# Mutating an antibody Fv against ParB

The target is the chromosome partitioning protein ParB from Alphaproteobacteria.

Target sequence (residues named without a prefix): MANAQQELAEFVISKAFNPVMRAKPGGKSDADRKTLEHVQQATKAEIERYRNYDSAQQVVVNFKRDLSSDAAKKVHSQLRRLHLPTIEDIKDDFEDKARKLGVKASS

Starting Fv (heavy chain H: and light chain L:, each numbered sequentially): VH: QVQLVQSGAEVKKPGASVKVSCKASGYTITEHPLNWMRQAPGQGLEWMGWINAKEGAIKYADKFQGRVTFTLDTSISTAYMELSRLRSDDTAVYYCARQSSSNRSFRYWGQGTLVTVSS VL: DVVMTQSPLSLPVTLGQPASISCRSSQSLLNSEGYDLLHWYLQKPGQSPQLLIYKAYFRASGVPDRFSGSGSGTDFTLKISRVEAEDVGVYYCMQALQTPYTFGQGTKLEIK

Predicted complex (target, then binder):
Amino acid sequence: MANAQQELAEFVISKAFNPVMRAKPGGKSDADRKTLEHVQQATKAEIERYRNYDSAQQVVVNFKRDLSSDAAKKVHSQLRRLHLPTIEDIKDDFEDKARKLGVKASS
Amino acid sequence: QVQLVQSGAEVKKPGASVKVSCKASGYTITEHPLNWMRQAPGQGLEWMGWINAKEGAIKYADKFQGRVTFTLDTSISTAYMELSRLRSDDTAVYYCARQSSSNRSFRYWGQGTLVTVSS
Amino acid sequence: DVVMTQSPLSLPVTLGQPASISCRSSQSLLNSEGYDLLHWYLQKPGQSPQLLIYKAYFRASGVPDRFSGSGSGTDFTLKISRVEAEDVGVYYCMQALQTPYTFGQGTKLEIK
């Protein structure tokens, strides 16, 4: 079995975070460019967090927390205005992947 | 892998009933609403309703209210759609589809079940 | 009920050329969270529908980047930058803002 922590973390990074990091400022208003910079800084920090979780269970627990936290909701609102993905968009696929890897969310 | 597998094609006479099954694998069937659609030959898609076991709710499109019943057997991960008092214009391919919990899109569909109603 | 209207209903396209499909709803599909509950599906000949685009803009997993969605509120567009042979089929938009969920009439894309 491959390292489930790494597979789950890299799934979140590749599907939700990397598209944000690849977004370009061209054609955006000055306010939208500043917003893009802010969400990219936050996303870079999240990538490092996900790579440094100690277990697959820790990845799942923190993913669920990040879906609902007040700080995450503000970032998600900004991402939606820029037409960029959030972790909400991959929630179902993440849960299906965790299940396939045998990772329980709350046991 | 998430998969929905439906029962085989059926031929029915007007006035009969049909019960189409949809077996889910790769997830727990109660975690997502299961939607039913149909498509008459050469026609578009039509939503029939959903069963949302997590919320204990069922919704039928008005057109089918009183003729359609959705049920779920969680012990075998199988949903059922039963349509009664069949008419020739009920001839269609019937689909089940899993609803996304975040955006209500249908990413996973069953393969379809052709129901033919003829005299 | 929300009425979904697609145009064109028939779309013959030369291989390698762009294609554009319009979908209009009888009311705004924008929800309280600020996103449009408008999804696009492709039904290839003899197959079940497959999800292409969700929430007007986002490609479903495995969908090539030549597909893109745009629009907001009541007017939505699906674009294919360069049509390939495997793109043949019927395209449907669907609103998921409220029940009954409703589909457009479908746009049949063919290679001419």

Every structure and binding outcome described here is a computational prediction, not a measurement.

Design 1. The starting Fv, the first template, receives H:Arg98Leu, H:Ser102Arg and L:Lys55Ser. H:Arg98 and L:Lys55 form salt bridges with target Asp96 and Asp89, and H:Ser102 hydrogen-bonds to the Glu88 backbone. Predicted binding is much weaker. No reliable pose emerges, plausibly because both aspartates lose their positive partners.

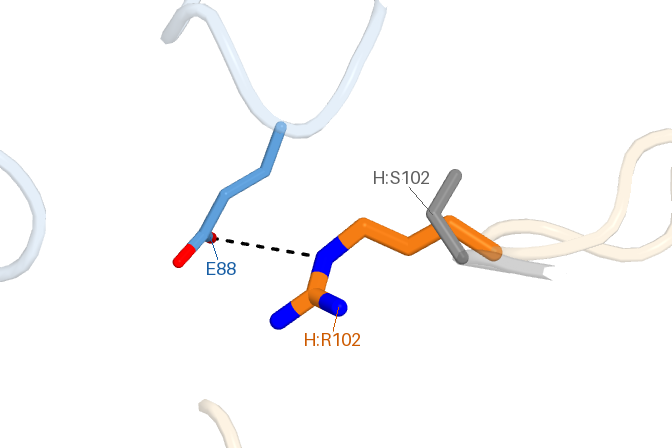
H:Ser102Arg beside target Glu88, with the old side chain gray, the new one orange and target residues blue. The close-ups each come from a single predicted structure, whose polar contacts are dashed; a bond that most other predictions lack is treated as absent in the text.

Design 2. The mutations are H:Ser101Met, L:Tyr57Arg and L:Phe58Tyr. H:Ser101 hydrogen-bonds to Lys91 and Asp92, L:Tyr57 rests on His83, and L:Phe58 covers the loop of His83, Leu84 and Pro85. The set is predicted to destabilize the complex severely. The new contacts are uncertain, but methionine lacks serine's hydroxyl, and more polar side chains may suit the loop poorly.

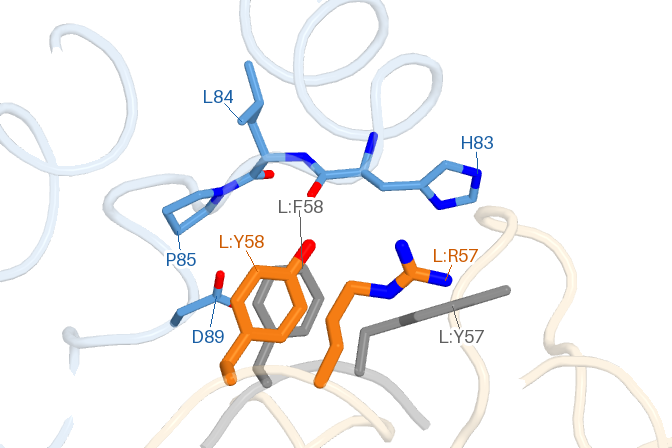
L:Phe58Tyr and L:Tyr57Arg with target His83, Leu84, Pro85 and Asp89.

Design 3. H:Arg98Ser and H:Arg107Lys change the salt-bridge partners of Asp96 and Asp93, while L:Phe58Leu replaces the ring on the His83 loop. Predicted binding is greatly reduced, and the Fv has no dependable placement. Serine cannot balance Asp96's charge, and the other two mutations may alter the fit.

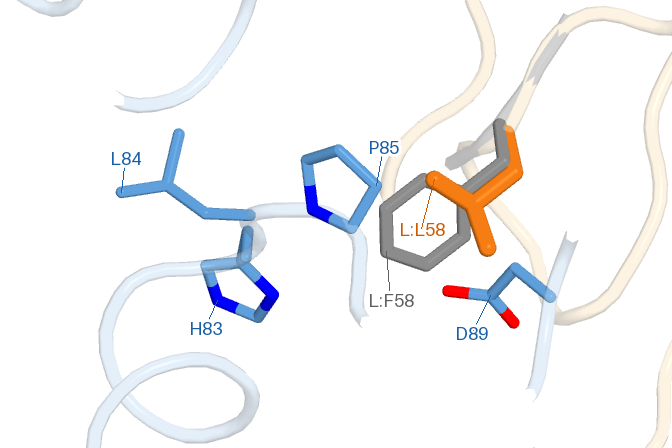
L:Phe58Leu, laid onto the template's pose, with target His83, Leu84, Pro85 and Asp89.

Design 4. This design combines H:Gly26His, H:Glu31Tyr and L:Tyr35Asp. The H:Gly26 backbone and H:Glu31 carboxylate both engage Arg99, and L:Tyr35 lies against Arg80. Predicted binding is far weaker. With no trustworthy geometry, the cause stays open; lost packing on Arg80 or a backbone that needs glycine could each contribute.

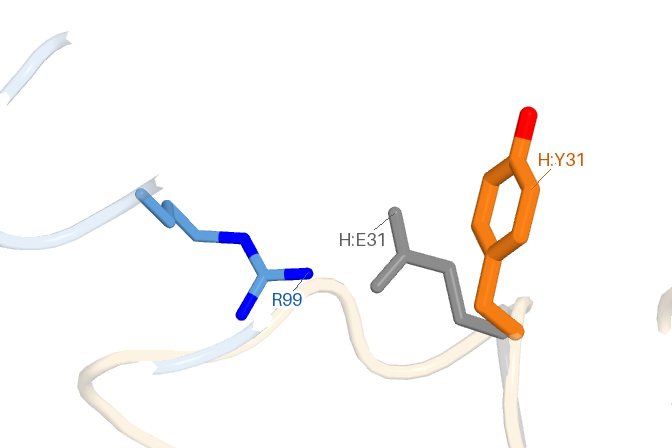
H:Glu31Tyr, overlaid on the template's pose, near target Arg99.

Design 5. H:Arg98Lys and L:Lys55Arg exchange the basic residues paired with Asp96 and Asp89, and L:Phe58Arg replaces the ring covering the His83 loop. These mutations are predicted to destabilize the complex greatly. Their contacts cannot be assigned. The salt bridges may depend on side-chain shape as well as charge, or losing the ring may be enough.

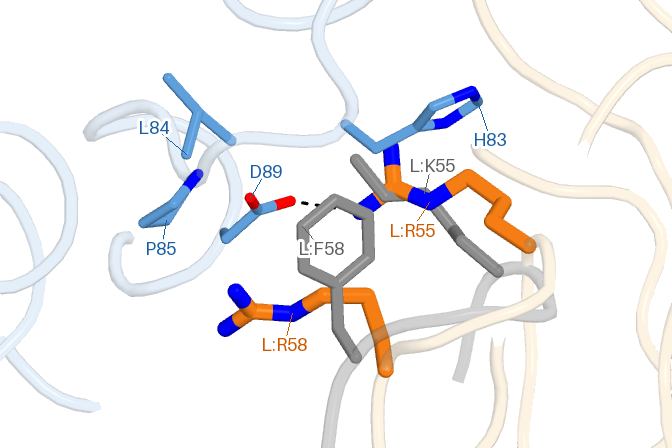
L:Phe58Arg and L:Lys55Arg with target His83, Leu84, Pro85 and Asp89.

Design 6. The template receives H:His32Arg, H:Glu55Lys and L:Phe58Thr. H:His32 sits against Asp92, H:Glu55 has no consistent target contact, and L:Phe58 lies on the His83 loop. Predicted binding is sharply reduced, leaving the pose uncertain. Threonine probably covers less of the loop, and added positive charge does not rescue the design despite the nearby target aspartates.

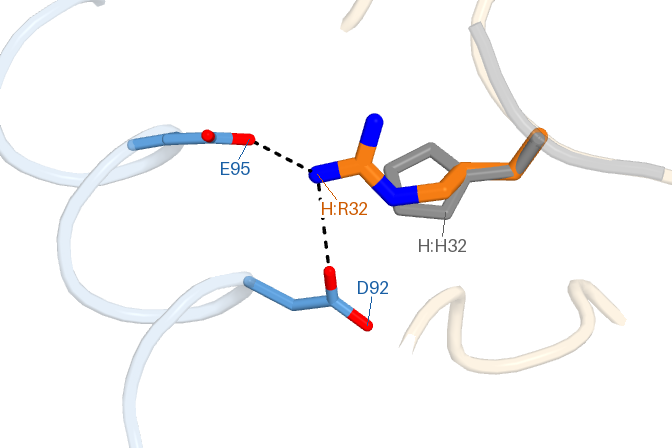
H:His32Arg beside target Asp92 and Glu95.

Design 7. H:Ser100Asp, H:Arg107Lys and L:Tyr35Phe alter, respectively, a hydrogen-bond partner of Asp92, the salt-bridge partner of Asp93 and the ring on Arg80. The result is much weaker predicted binding. No clear arrangement is found; repulsion between the new aspartate and Asp92 is a likely contributor.

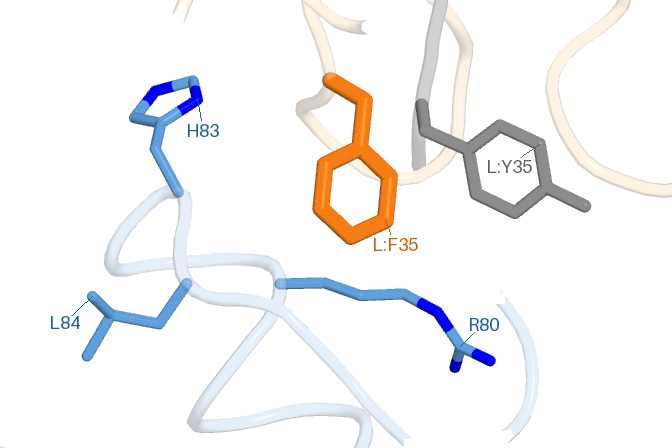
L:Tyr35Phe with target Arg80, His83 and Leu84.

Design 8. The mutations are H:Ser100Arg, L:Glu33Asp and L:Tyr57Phe. In the template, H:Ser100 hydrogen-bonds to Asp92, L:Glu33 pairs with Arg80, and L:Tyr57 touches His83. Together they are predicted to destabilize the complex strongly. The pose is unresolved. Arginine has a suitable charge for Asp92 but may be too bulky here.

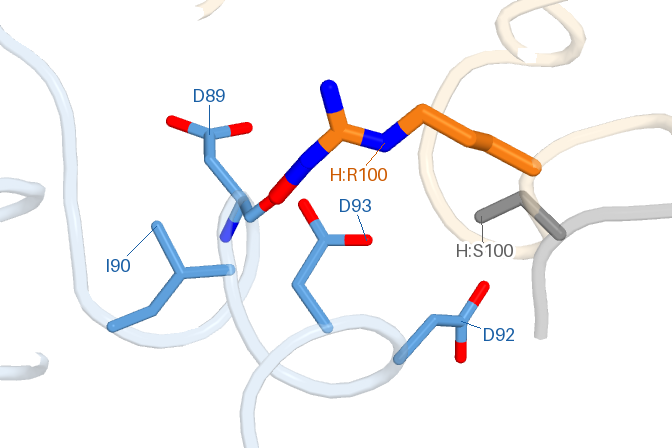
H:Ser100Arg among target Asp89, Ile90, Asp92 and Asp93.

Design 9. H:Gly26Trp, H:Arg98His and H:Ser101Ala replace the glycine whose backbone meets Arg99, the arginine paired with Asp96 and the serine bonded to Lys91 and Asp92. Predicted binding is greatly reduced, with no credible pose to inspect. Histidine, shorter and mostly neutral, probably cannot sustain the salt bridge, and alanine offers no side-chain hydrogen bond.

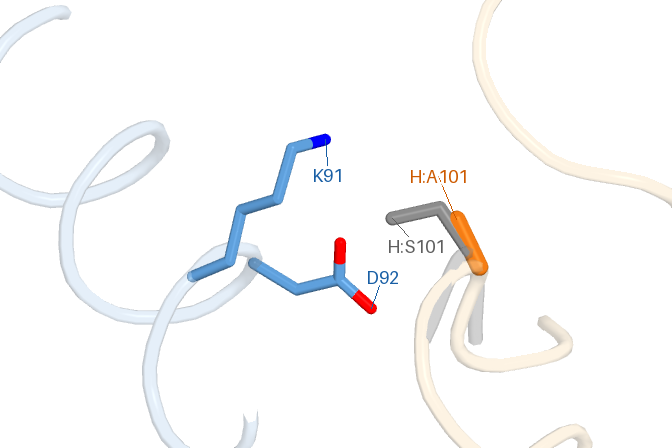
H:Ser101Ala beside target Lys91 and Asp92.

Design 10. L:Glu33Lys reverses the charge paired with Arg80, L:Phe58Asn replaces the ring on the His83 loop, and L:Arg59Gln changes a residue without a lasting target contact. Predicted binding is weaker. L:Lys33 only grazes Arg80, L:Asn58 merely brushes Asp89, and L:Gln59 remains unengaged. L:Tyr35 gains a hydrogen bond to Glu88, apparently too little to offset the lost salt bridge and loop packing.

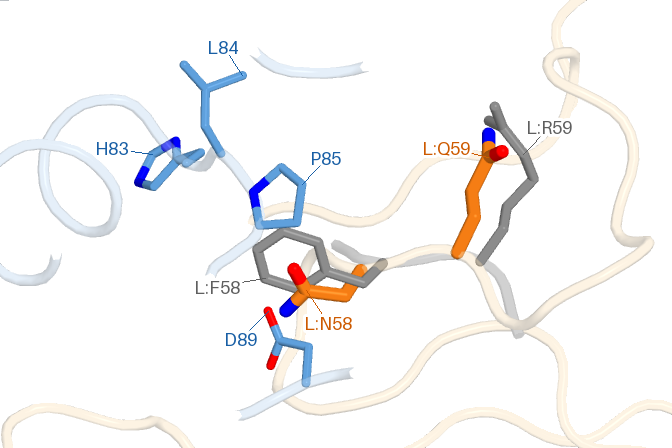
L:Phe58Asn and L:Arg59Gln with target His83, Leu84, Pro85 and Asp89.

Design 11. H:His32Pro, L:Tyr35Phe and the framework mutation L:Tyr54Arg change rings that rest on Asp92, Arg80 and Asp89, respectively. The combination is predicted to destabilize the complex severely. Its contacts are unknown, though proline may distort CDR-H1, and arginine may not reproduce tyrosine's flat packing surface.

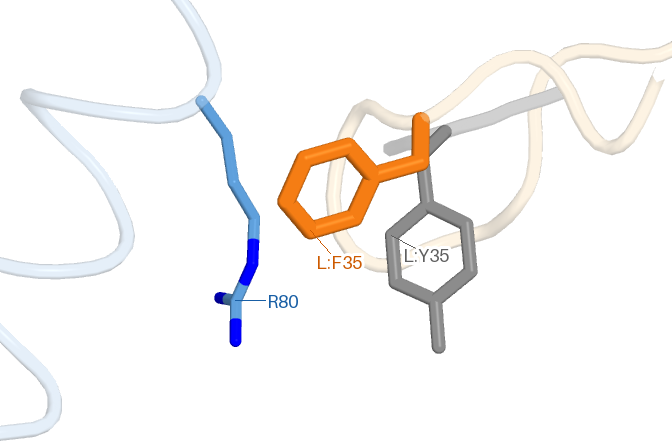
L:Tyr35Phe beside target Arg80.

Design 12. This design combines H:Ser100Asn, L:Glu33Pro and L:Tyr35Glu. H:Ser100 hydrogen-bonds to Asp92, while L:Glu33 forms a salt bridge with Arg80 and L:Tyr35 lies against it. Predicted binding is improved, and this becomes the template. H:Asn100 keeps the bond to Asp92. L:Pro33 hardly reaches Arg80, but L:Glu35 now supplies both packing and a salt bridge, although it sits near the like charge of Asp89. Position 35 may be the better place from which to pair with Arg80, and proline may stiffen CDR-L1, but the three effects cannot be separated.

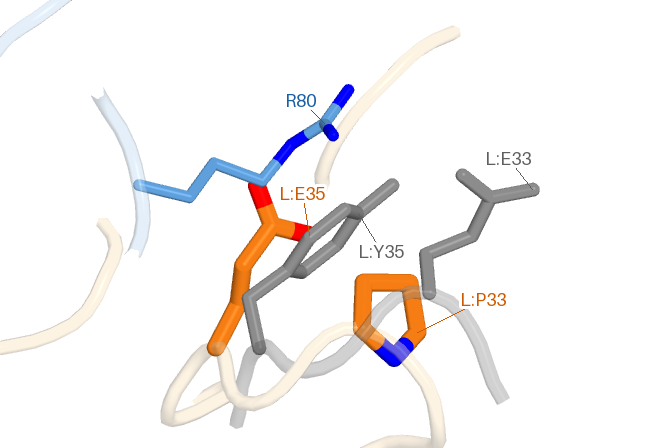
L:Tyr35Glu and L:Glu33Pro beside target Arg80.

Design 13. H:Glu31Gln, H:His32Asp and H:Ser101Asp replace the salt-bridge partner of Arg99 and two residues that meet Asp92, through packing and hydrogen bonds respectively. Predicted binding is far weaker than the template's. The Fv cannot be placed reliably, probably because two new carboxylates would face the acidic Asp92.

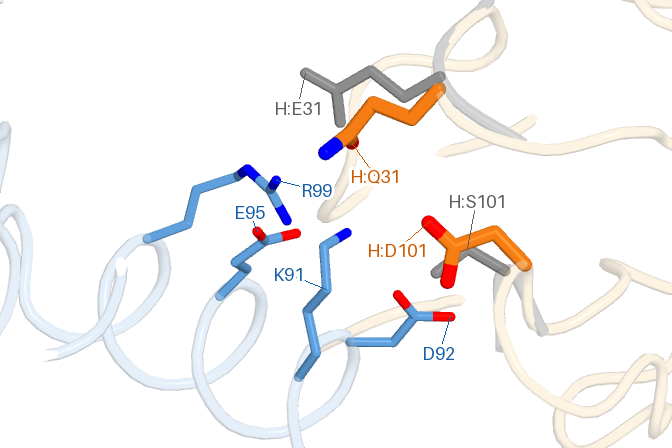
H:Ser101Asp and H:Glu31Gln, laid onto the template's pose, with target Lys91, Asp92, Glu95 and Arg99.

Design 14. H:Thr28Asp, H:Asn52Asp and H:Ala57Lys change CDR-H1 and CDR-H2 residues that have no consistent target contact. They are predicted to stabilize the complex, and all three join the template. H:Asp28 just brushes Arg99, while H:Asp52 and H:Lys57 stay unengaged. Arg99 also loses its hydrogen bond to the H:Gly26 backbone and its salt bridge with H:Glu31. The contacts do not explain the gain.

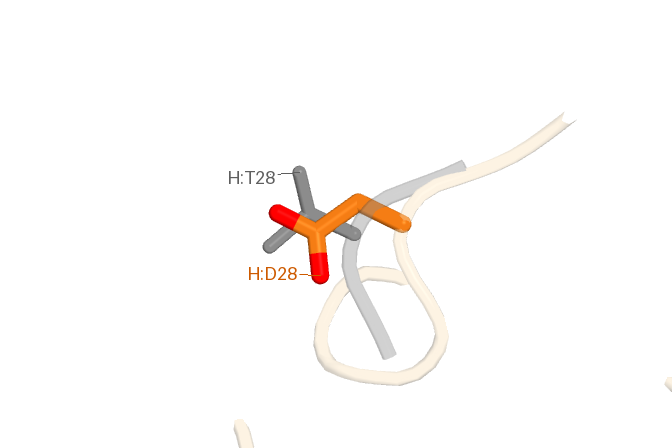
H:Thr28Asp, with no target residue close enough to be drawn.

Design 15. The mutations are H:Tyr27Leu, H:Arg98Trp and H:Arg107Lys. H:Tyr27 lightly touches Asp96 and Arg99, and the two arginines pair with Asp96 and Asp93. Predicted binding is sharply reduced, and no convincing pose remains. Bulky, neutral tryptophan cannot form the Asp96 salt bridge, which likely contributes.

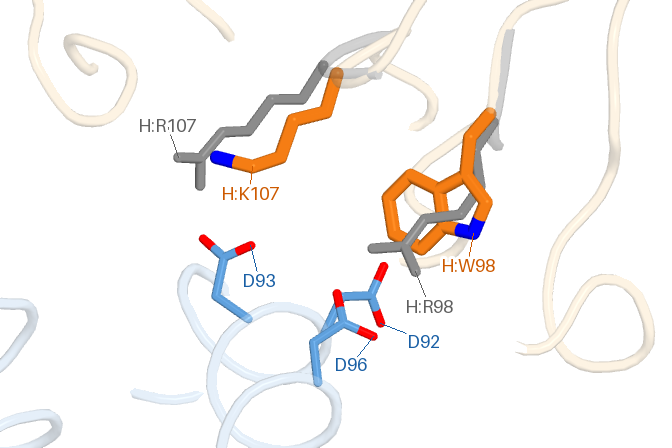
H:Arg107Lys and H:Arg98Trp, overlaid on the template's pose, with target Asp92, Asp93 and Asp96.

Design 16. The template receives H:Asn100His, L:Pro33Asp and L:Lys55Asn. H:Asn100 hydrogen-bonds to Asp92, L:Pro33 skims Arg80, and L:Lys55 pairs with Asp89. The set is predicted to destabilize the complex greatly. The new contacts are undetermined. Removing the lysine may leave Asp89 unbalanced near L:Glu35, and histidine may crowd Asp92.

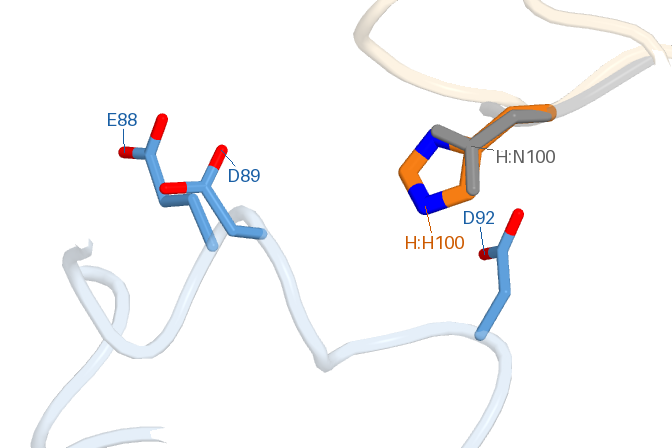
H:Asn100His, laid onto the template's pose, with target Glu88, Asp89 and Asp92.

Design 14 is the best overall, with a confidently modelled interface and much stronger predicted binding than the starting Fv. It carries H:Ser100Asn, L:Glu33Pro and L:Tyr35Glu from design 12, plus H:Thr28Asp, H:Asn52Asp and H:Ala57Lys.

Final sequence: VH: QVQLVQSGAEVKKPGASVKVSCKASGYDITEHPLNWMRQAPGQGLEWMGWIDAKEGKIKYADKFQGRVTFTLDTSISTAYMELSRLRSDDTAVYYCARQNSSNRSFRYWGQGTLVTVSS VL: DVVMTQSPLSLPVTLGQPASISCRSSQSLLNSPGEDLLHWYLQKPGQSPQLLIYKAYFRASGVPDRFSGSGSGTDFTLKISRVEAEDVGVYYCMQALQTPYTFGQGTKLEIK

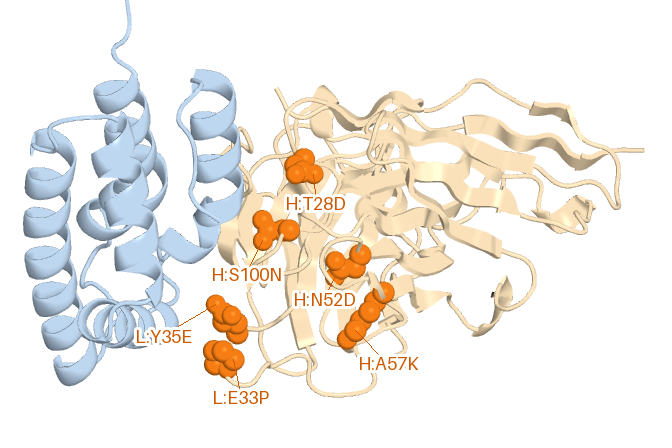
The whole final complex, with the target pale blue, the binder pale orange and side chains that differ from the start as orange spheres.

The predictions favor a binder that meets ParB's acidic helical stretch with well-placed positive charges: H:Arg98 for Asp96, H:Arg107 for Asp93 and L:Lys55 for Asp89. Alongside these, they favor compact, neutral hydrogen-bonding residues in CDR-H3, with H:Asn100 and H:Ser101 on Asp92 and H:Ser102 on the Glu88 backbone. H:Val2, H:His32 and L:Tyr54 add packing against Asp96, Asp92 and Asp89.

Beside that stretch, the favored design lays aromatic rings on the target loop, L:Tyr57 on His83 and L:Phe58 across His83, Leu84 and Pro85. It also gives Arg80 an acidic partner, L:Glu35. The original bonds to Arg99 appear dispensable.

The predictions disfavor designs that put acids or bulky side chains next to Asp92, replace L:Phe58, or alter the three basic residues, even by exchanging arginine and lysine. Because every design changes three positions at once, these preferences are inferred from combinations, and no mutation's effect is isolated.